# Reshaping a Minibinder for ATP Synthase Subunit Delta

Our target was ATP synthase subunit delta from Synechococcus sp.

Target sequence: MQTTIRGELVEPYAEALLSLAQSHNLADQFQQDSGLILDLLAASAELQEFLANPLINPDAKKNVLRQLTVDKVHGYFLNFLMLLVDRRRINLLAAICQQYRALLRKLRNIVLAEVISAVELTEQQRHAVVEKVKTMTGAADVELAIAIDPELLGGVVIKVGSQIFDASLRGQLRRLSVSLAQPV

Starting binder sequence: SKMTEEERIADYERAQKEGEGQTIEQIAEAIFNPPDKPLTFKEVVESMIAYGDIDNEEDGKRKFPLIMAILQ

Here is the predicted structure of the unmutated complex.
């Protein structure tokens, strides 16, 4: 129920944003704008909670979004944010931005590879991941979403769609620790 | 005075209902229209007080320190 209802609300807004982007040649601009929003939301729990709270004044939400995005996003994208507040759907903003970016990747035959690494990847390592994913998927290009998790103790975890490639040292040590911790 | 929690919930639900059933085309057309005029910091604070979000500006800084900093 919840997933179906959420999808019914998120998809029309993401599709409308893509439709507007295509008719005005703003697809790359809205990709950048939606990325900015996702970064801002990821950076602040206070912001997420403020925007998602239905009891908080919509004027305040609008002005916060305006101040955060002034001179940084396209005017149509700002209008889109205002519309989401007016329709009381701003709590779906992250999901809508993520869906827009997913729709754009699909249109362009780009695959998302989510990479978790203990340390920053070198350019050579990034290229290797991209080439491996291209071979596996047949994609025209690959977008890397890289996160650093020092607790991996080395190695990488790569997720492409439903497939997960876990070569981290943490994963190996966890399996070994479970075996050793059990008294016989 | 300030809106009650019941009044704020009703306002939220009314506005959500107004957005129900919009087509992709209607949503895109609405995005094209110009937004409302932005409010000044003073006007936003006054609106938040009237709505019941905060008691005064100092209360706002305690409850929402990051948000209040952004609004200024």
């Amino acid at each position: 129920m919840q997933t179906t209802i959420r999808g019914e609300l998120v998809e029309p807004y993401a599709e409308a944003l893509l439709s507007l982007a295509q008719s005005h040649n703003l697809a790359d601009q809205f990709q950048q704008d939606s990325g900015l929003i996702l970064d801002l939301l990821a950076a602040s729990a206070e912001l997420q909670e403020f925007l998602a709270n239905p009891l908080i004044n919509p004027d305040a939400k609008k002005n916060v979004l305006r101040q955060l995005t002034v001179d940084k996003v396209h005017g149509y994208f700002l209008n889109f944010l205002m519309l989401l507040v007016d329709r009381r759907r701003i709590n779906l903003l992250a999901a809508i931005c993520q869906q827009y970016r997913a729709l754009l990747r699909k249109l362009r035959n780009i695959v998302l590879a989510e990479v978790i690494s203990a340390v920053e990847l070198t350019e050579q390592q990034r290229h290797a991941v991209v080439e491996k994913v291209k071979t596996m998927t047949g994609a025209a290009d690959v977008e890397l979403a890289i996160a650093i998790d020092p607790e991996l103790l080395g190695g990488v975890v790569i997720k492409v769609g439903s497939q997960i490639f876990d070569a981290s040292l943490r994963g190996q040590l966890r399996r070994l620790s479970v075996s050793l911790a059990q008294p016989v | 005075s300030k809106m009650t929690e019941e009044e704020r919930i009703a306002d939220y639900e009314r506005a959500q209902k107004e957005g129900e059933g919009q087509t992709i085309e209607q949503i895109a057309e609405a995005i094209f229209n110009p937004p409302d005029k932005p409010l000044t910091f003073k006007e936003v604070v006054e609106s938040m007080i009237a709505y019941g979000d905060i008691d005064n500006e100092e209360d706002g800084k305690r409850k929402f320190p990051l948000i209040m900093a952004i609004l200024q």

All structures and binding effects here were computed, and confirming them would take experiments.

## 1. Positions 16 and 71

The first candidate put alanine in place of the binder's Gln16 and isoleucine in place of its Leu71. Gln16 lay against target Arg88 and hydrogen-bonded to its backbone, while Leu71 touched target Asn63 and Val64.

The ranking hardly moved, and the starting sequence remained the working design. Alanine lost that hydrogen bond but still touched Arg88, and isoleucine kept both of leucine's partners. The bond therefore seemed dispensable.

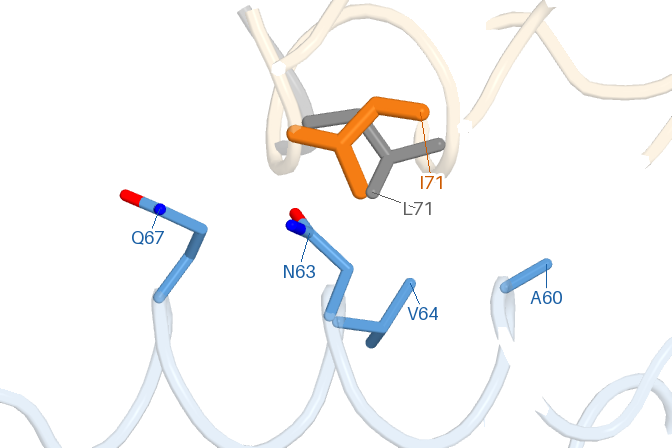
Isoleucine (orange) in place of binder Leu71 (gray), with target Ala60, Asn63, Val64 and Gln67 in blue. The close-ups each come from a single predicted structure, whose polar contacts are dashed; the text counts only contacts that most of the models share.

## 2. Position 22

Next came glutamate in place of Gln22, a binder loop residue that hydrogen-bonded to target Arg87.

This substitution was predicted to strengthen binding, and it entered the working design. Glutamate rested against Arg87 and formed a salt bridge with it. Since glutamate and glutamine are nearly the same size, the likely benefit was a negative charge facing a positive one.

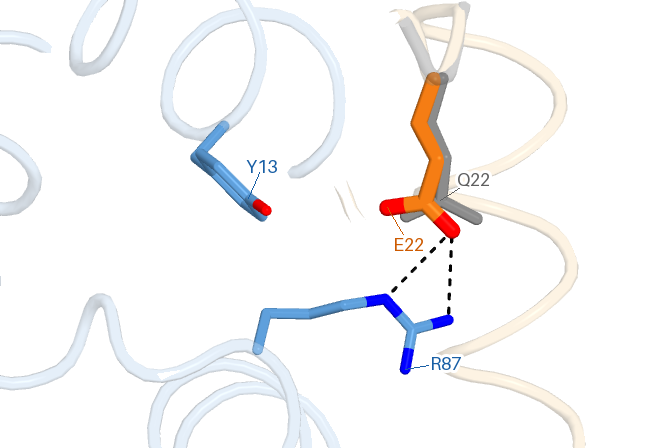
Glutamate in place of binder Gln22, with target Tyr13 and Arg87.

## 3. Position 53

In another binder loop, Asp53 touched target Ile56 and Asn57 and hydrogen-bonded to the latter's backbone. This candidate had arginine in place of Asp53.

It ranked lower and was set aside. Arginine kept only the Ile56 contact, and binder Arg8 and Ser47 lost backbone-mediated hydrogen bonds to target Leu55 and Asn57, respectively. A long hydrogen-bond donor probably could not stand in for a short acceptor against this target loop.

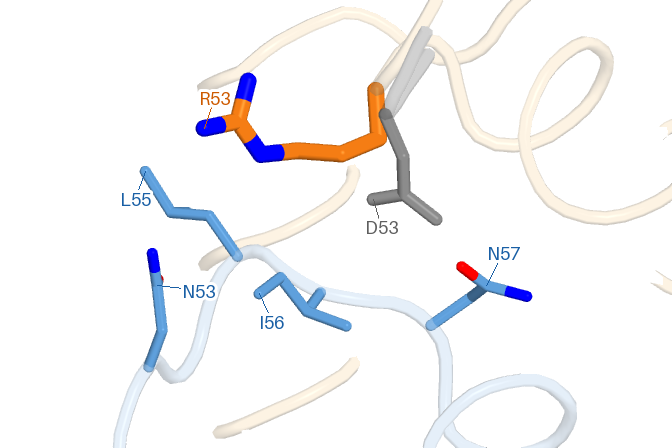
Arginine in place of binder Asp53, with target Asn53, Leu55, Ile56 and Asn57.

## 4. Positions 22 and 66

Here the binder received tyrosine in place of Glu22, the salt-bridge partner of target Arg87, and valine in place of Leu66, which met target Glu46 from the binder's last helix.

The pair ranked far lower. Valine preserved leucine's contacts. Tyrosine touched and hydrogen-bonded to Arg87 but offered no charge, and binder Tyr12 lost a hydrogen bond to the backbone of target Arg88. The missing salt bridge was a plausible cause, though valine's poorer fit in helices could have contributed.

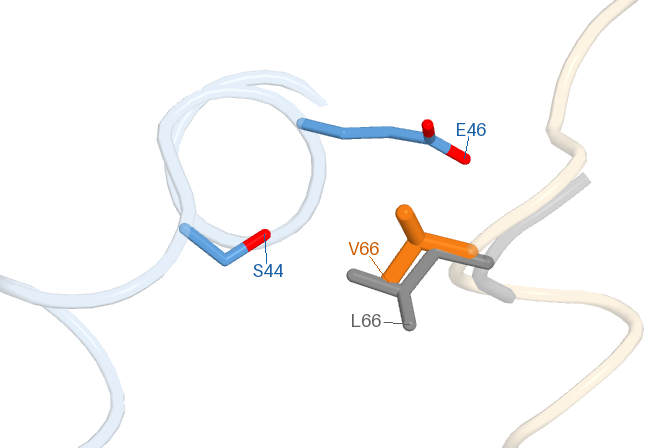
Valine in place of binder Leu66, with target Ser44 and Glu46.

## 5. Positions 22 and 38

This candidate restored glutamine in place of Glu22, opposite target Arg87, and put isoleucine in place of Pro38, a binder loop residue resting on target Arg66.

Together they were predicted to weaken binding, so Glu22 stayed. The salt bridge reverted to a hydrogen bond. Isoleucine still touched Arg66, but nearby binder residues Asp36 and Leu39 lost polar links to target Lys62, Asn63 and Arg66. Both the lost charge and a loop freed from proline's constraint may have mattered.

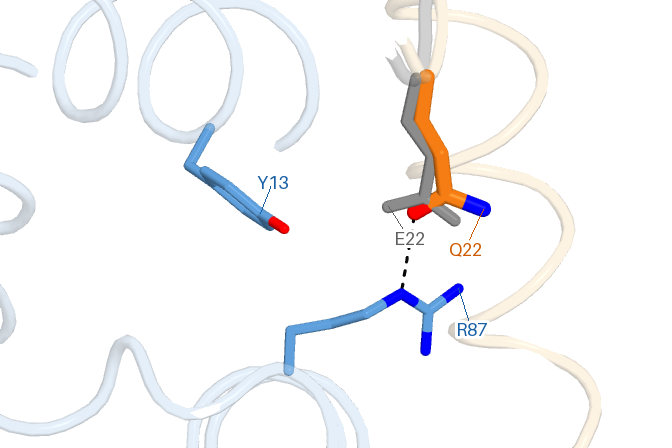
Glutamine in place of binder Glu22, with target Tyr13 and Arg87.

## 6. Position 64

What about tyrosine in place of Phe64? The original ring reached from a binder loop to target Phe50 and Ile56.

The substitution was predicted to be harmless, but it was not adopted. Tyrosine met the same hydrophobic partners, suggesting that the ring did the work and the hydroxyl added little.

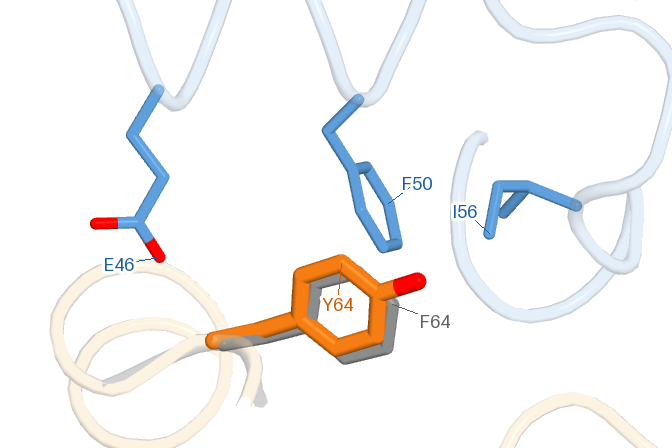
Tyrosine in place of binder Phe64, with target Glu46, Phe50 and Ile56.

## 7. Position 19

In the binder's first helix, Gly19 only grazed target Arg87 and Arg89. The next candidate had glutamate in place of Gly19.

It ranked lower than the working design. Glutamate leaned on Arg87 without forming a salt bridge. Perhaps it paid for shedding water with no charge pairing in return, or perhaps the backbone needed glycine's flexibility. The contacts did not settle the matter.

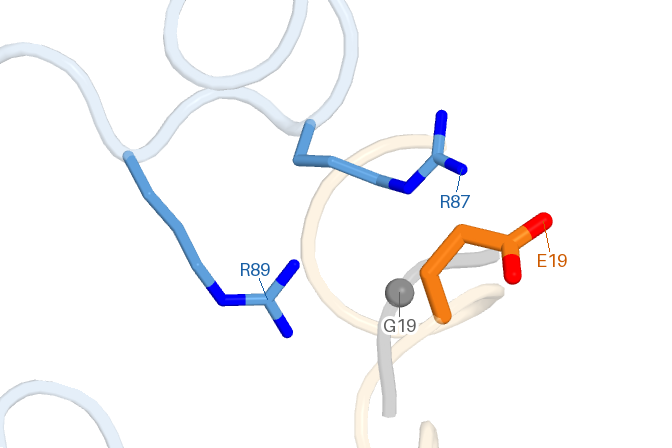
Glutamate in place of binder Gly19, with target Arg87 and Arg89.

## 8. Position 66

Then came glycine in place of Leu66. This binder leucine lay against target Glu46 and also hydrogen-bonded to it through its own backbone.

Predicted binding was essentially unchanged, and leucine stayed. Glycine gave up the packing but kept the hydrogen bond, so the side chain apparently contributed little here.

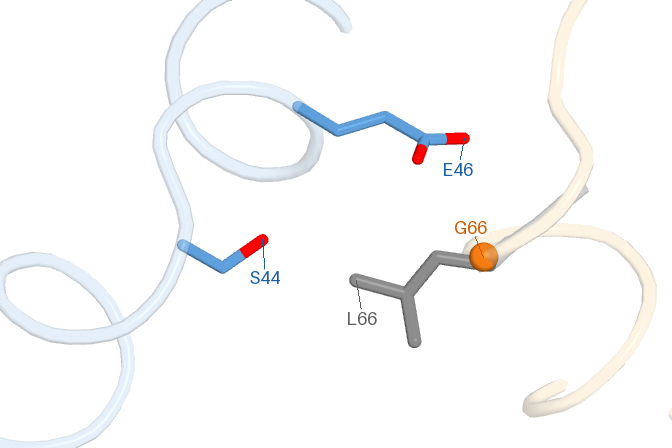
Glycine in place of binder Leu66, with target Ser44 and Glu46.

## 9. Positions 12 and 71

This binder carried tryptophan in place of Tyr12 and glutamine in place of Leu71. Tyr12, in the first helix, touched target Pro54 and Arg88 and hydrogen-bonded to the Arg88 backbone. Leu71 sat against target Asn63 and Val64.

The combination was predicted to be harmful. Tryptophan kept the packing without the hydrogen bond, while glutamine touched Val64 and bonded to Asn63. Binder Leu39 lost its own bond to Asn63, and binder Met48 left target Phe50. Either the larger ring or the added polarity could have unsettled the fit.

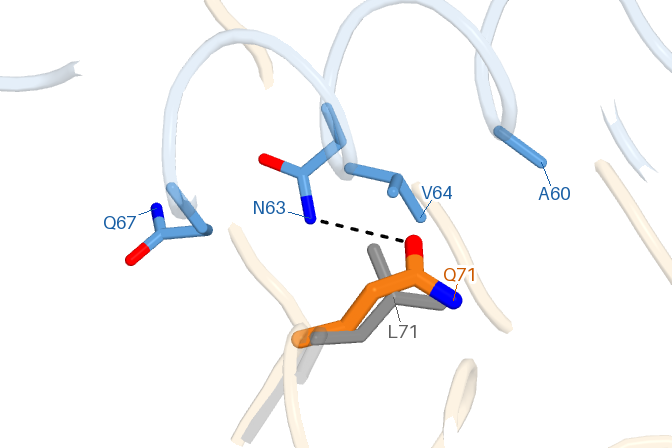
Glutamine in place of binder Leu71, with target Ala60, Asn63, Val64 and Gln67.

## 10. Positions 53 and 71

Now the binder had proline in place of Asp53, which had held target Ile56 and Asn57, and isoleucine in place of Leu71, beside target Asn63 and Val64.

Predicted binding weakened sharply. Proline lost aspartate's contacts and merely brushed target Leu55, and binder Met48 again left target Phe50. Isoleucine kept its partners and had been tolerated in the first candidate, so suspicion fell mainly on proline. Like arginine, it failed to replace the hydrogen bond to the Asn57 backbone.

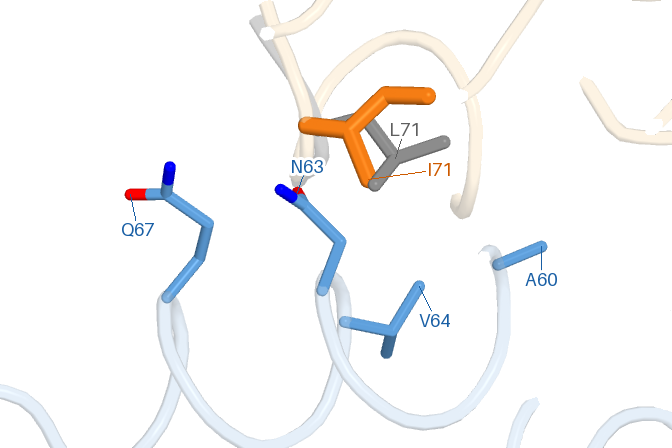
Isoleucine in place of binder Leu71, with target Ala60, Asn63, Val64 and Gln67.

## 11. Positions 16 and 34

The next pair was leucine in place of Gln16 and asparagine in place of Pro34. Binder Gln16 touched target Arg88 and bonded to its backbone, whereas Pro34, in a binder loop, had no lasting target contact.

This candidate ranked higher, and both substitutions were carried forward. Leucine lay against Arg88, and asparagine touched target Asn79 and hydrogen-bonded to its backbone. Binder Asp36 gained a salt bridge to target Arg66, and binder Ala28 reached target Ala16, although the first helix lost some contacts with target Leu55 and Arg88. The loop's new polar links may have outweighed those losses, but neither substitution was tested alone.

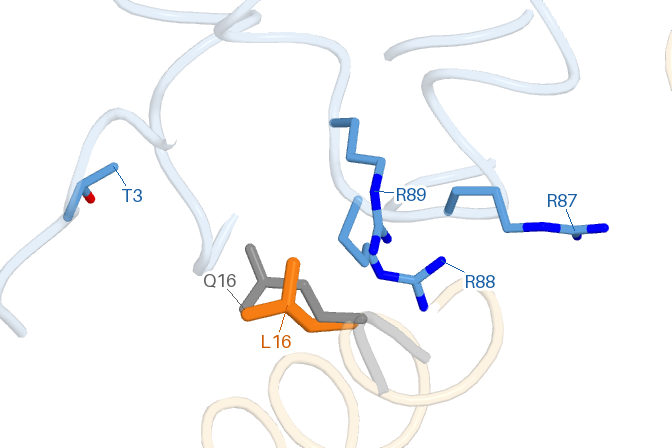
Leucine in place of binder Gln16, with target Thr3, Arg87, Arg88 and Arg89.

## 12. Positions 12 and 48

This candidate put isoleucine in place of both Tyr12 and Met48. Binder Tyr12 rested on target Pro54 and Arg88, and Met48, in the binder's third helix, reached target Phe50 and Ala60.

It ranked far below the working design. Ile12 kept tyrosine's partners and added target Leu55. Ile48 touched target Asn57 and Ala60 but missed Phe50, as did binder Phe64. Uncovering that hydrophobic ring may have been costly, though the effect could not be separated from losing tyrosine.

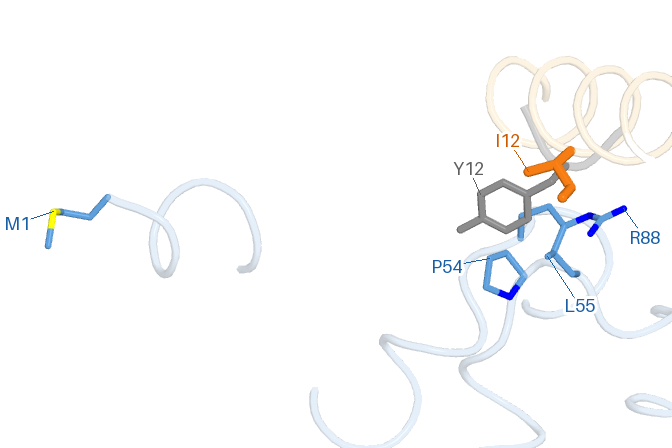
Isoleucine in place of binder Tyr12, with target Met1, Pro54, Leu55 and Arg88.

## 13. Position 13

Histidine in place of Glu13 altered a site on the binder's first helix that had no persistent partner on the target.

The ranking stayed about level, and glutamate was retained. Histidine found no steady partner either, which probably explained the indifference, although binder Ile9 regained contact with target Leu55.

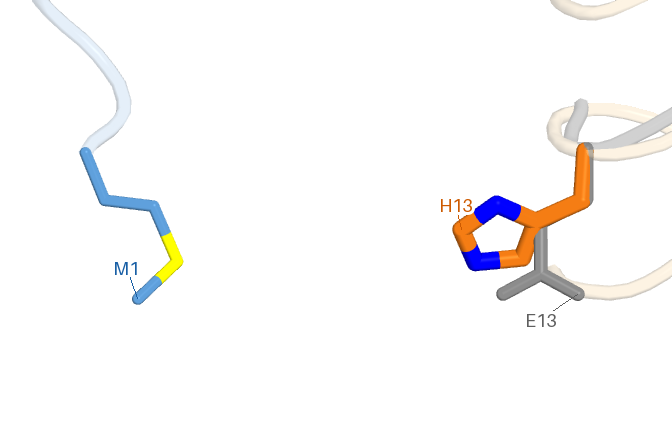
Histidine in place of binder Glu13, with target Met1.

## 14. Position 30

On the binder's second helix, Ala30 sat against target Leu83. What happened with tyrosine in place of Ala30?

The prediction was weaker binding. Tyrosine kept Leu83 and added a hydrogen bond to target Asp86. Amid other shifts, however, binder Ile24 and Ala28 lost target Pro12 and Ala16, respectively, and binder Asn34 lost its bond to target Asn79. The bulky ring probably nudged the helix out of position.

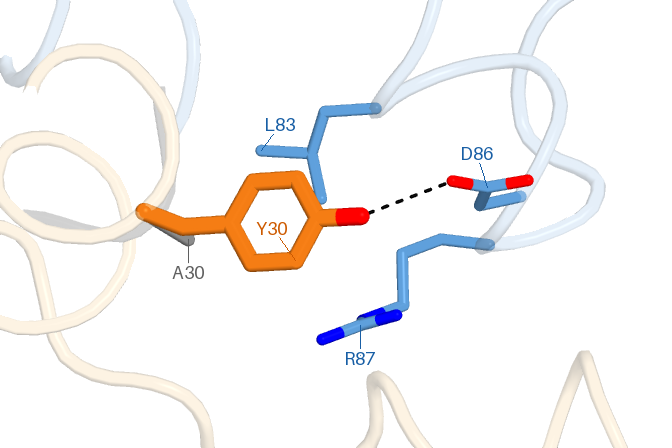
Tyrosine in place of binder Ala30, with target Leu83, Asp86 and Arg87.

## 15. Position 39

Next was alanine in place of Leu39, a binder loop residue that touched target Asp59 and used its backbone to hydrogen-bond with target Asn63.

This ranked about the same and was not kept. The Asp59 contact disappeared, as did binder Ser47's hydrogen bond to that residue, but the backbone bond survived. As at position 66, the leucine side chain seemed expendable.

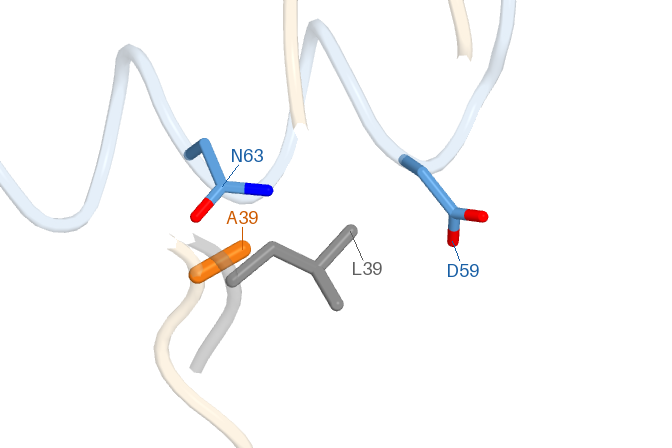
Alanine in place of binder Leu39, with target Asp59 and Asn63.

## 16. Position 24

Binder Ile24, early in the second helix, lay across target Pro12, Glu15 and Ala16. This candidate had histidine in place of Ile24.

The predicted effect was neutral, leaving the working design unchanged. Histidine kept those partners and hydrogen-bonded to Glu15. Binder Ala28 gained target Leu20, while binder Asn34 lost its packing against target Asn79, so gains and losses may have cancelled.

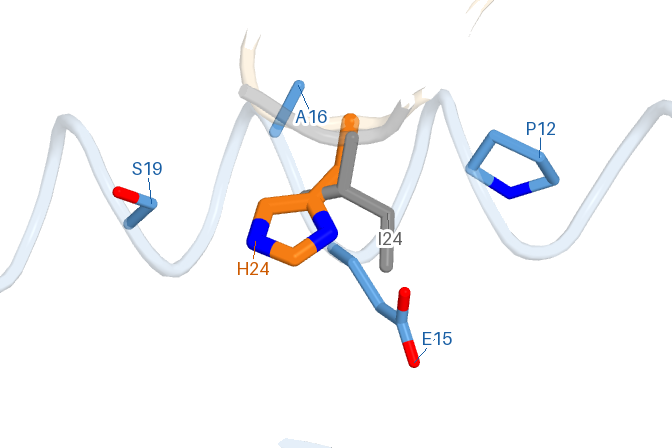
Histidine in place of binder Ile24, with target Pro12, Glu15, Ala16 and Ser19.

## 17. Position 27

A turn farther along that binder helix came tryptophan in place of Ile27, which had nestled against target Pro12, Tyr13 and Ala16.

The substitution was predicted to be harmful. Tryptophan kept Tyr13 and reached target Phe80, Leu83 and Leu84, but left Pro12 and Ala16. Binder Ile24 and Ala28 also lost contacts along that target helix. As at position 30, a large ring apparently won new contacts at its neighbours' expense.

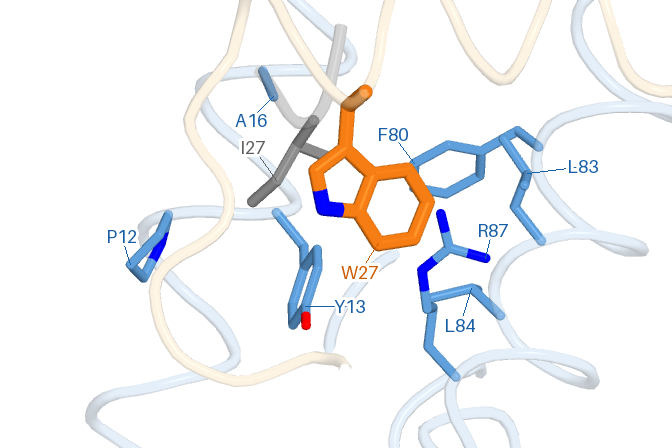
Tryptophan in place of binder Ile27, with target Pro12, Tyr13, Ala16, Phe80, Leu83, Leu84 and Arg87.

## 18. Positions 8 and 37

This candidate combined leucine in place of Arg8, in the binder's first helix, with aspartate in place of Lys37, in a binder loop. The old residues only skimmed target Leu55 and Arg66, respectively.

The pair ranked lower and was dropped. Leucine settled against Leu55, and aspartate's backbone hydrogen-bonded to Arg66. Those contacts looked favorable and did not explain the result.

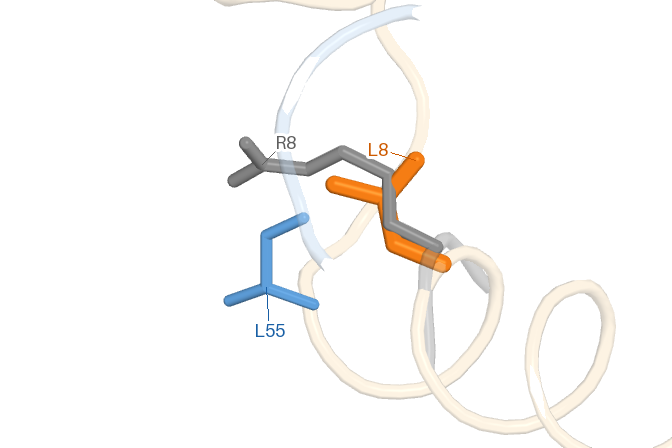
Leucine in place of binder Arg8, with target Leu55.

## What the predictions favored

The best design was candidate 11, which ranked far higher than the start and had a confidently predicted interface. It carried leucine in place of Gln16, glutamate in place of Gln22 and asparagine in place of Pro34.

Final binder sequence: SKMTEEERIADYERALKEGEGETIEQIAEAIFNNPDKPLTFKEVVESMIAYGDIDNEEDGKRKFPLIMAILQ

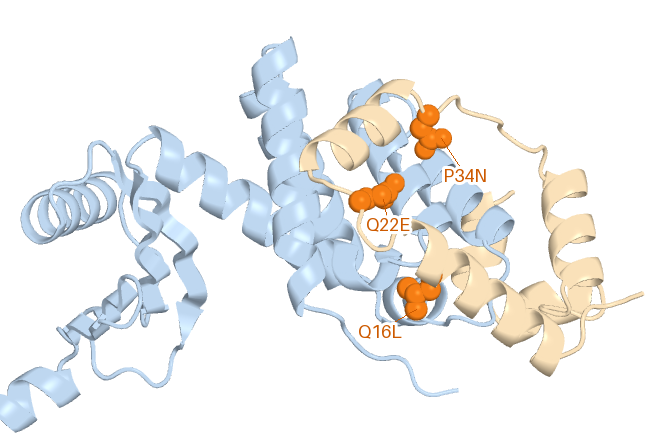
The final complex, with the target pale blue, the binder pale orange and the substituted side chains as orange spheres.

So what did this target want? The predictions most clearly favored two acidic binder residues: Glu22, paired with target Arg87, and Asp53, bonded to the backbone of target Asn57. They also favored binder Leu16 and Asn34 together, against target Arg88 and Asn79.

Hydrophobic side chains carried much of the remaining modelled interface. Binder Ile27, Ala30, Ile31 and Phe32 covered the target helices around Ala16 and Phe80, while binder Met48, Phe64 and Ile67 gathered around target Phe50. Keeping binder Tyr12 and Met48 looked prudent, although they were only changed in paired substitutions. Binder positions 13, 24, 39, 64 and 66 each tolerated a single substitution without gain.

The predictions argued against replacing either acidic anchor, putting glutamate at binder position 19, or placing large rings at 27 and 30. They favored side chains that fitted the available space and left their neighbours' contacts intact.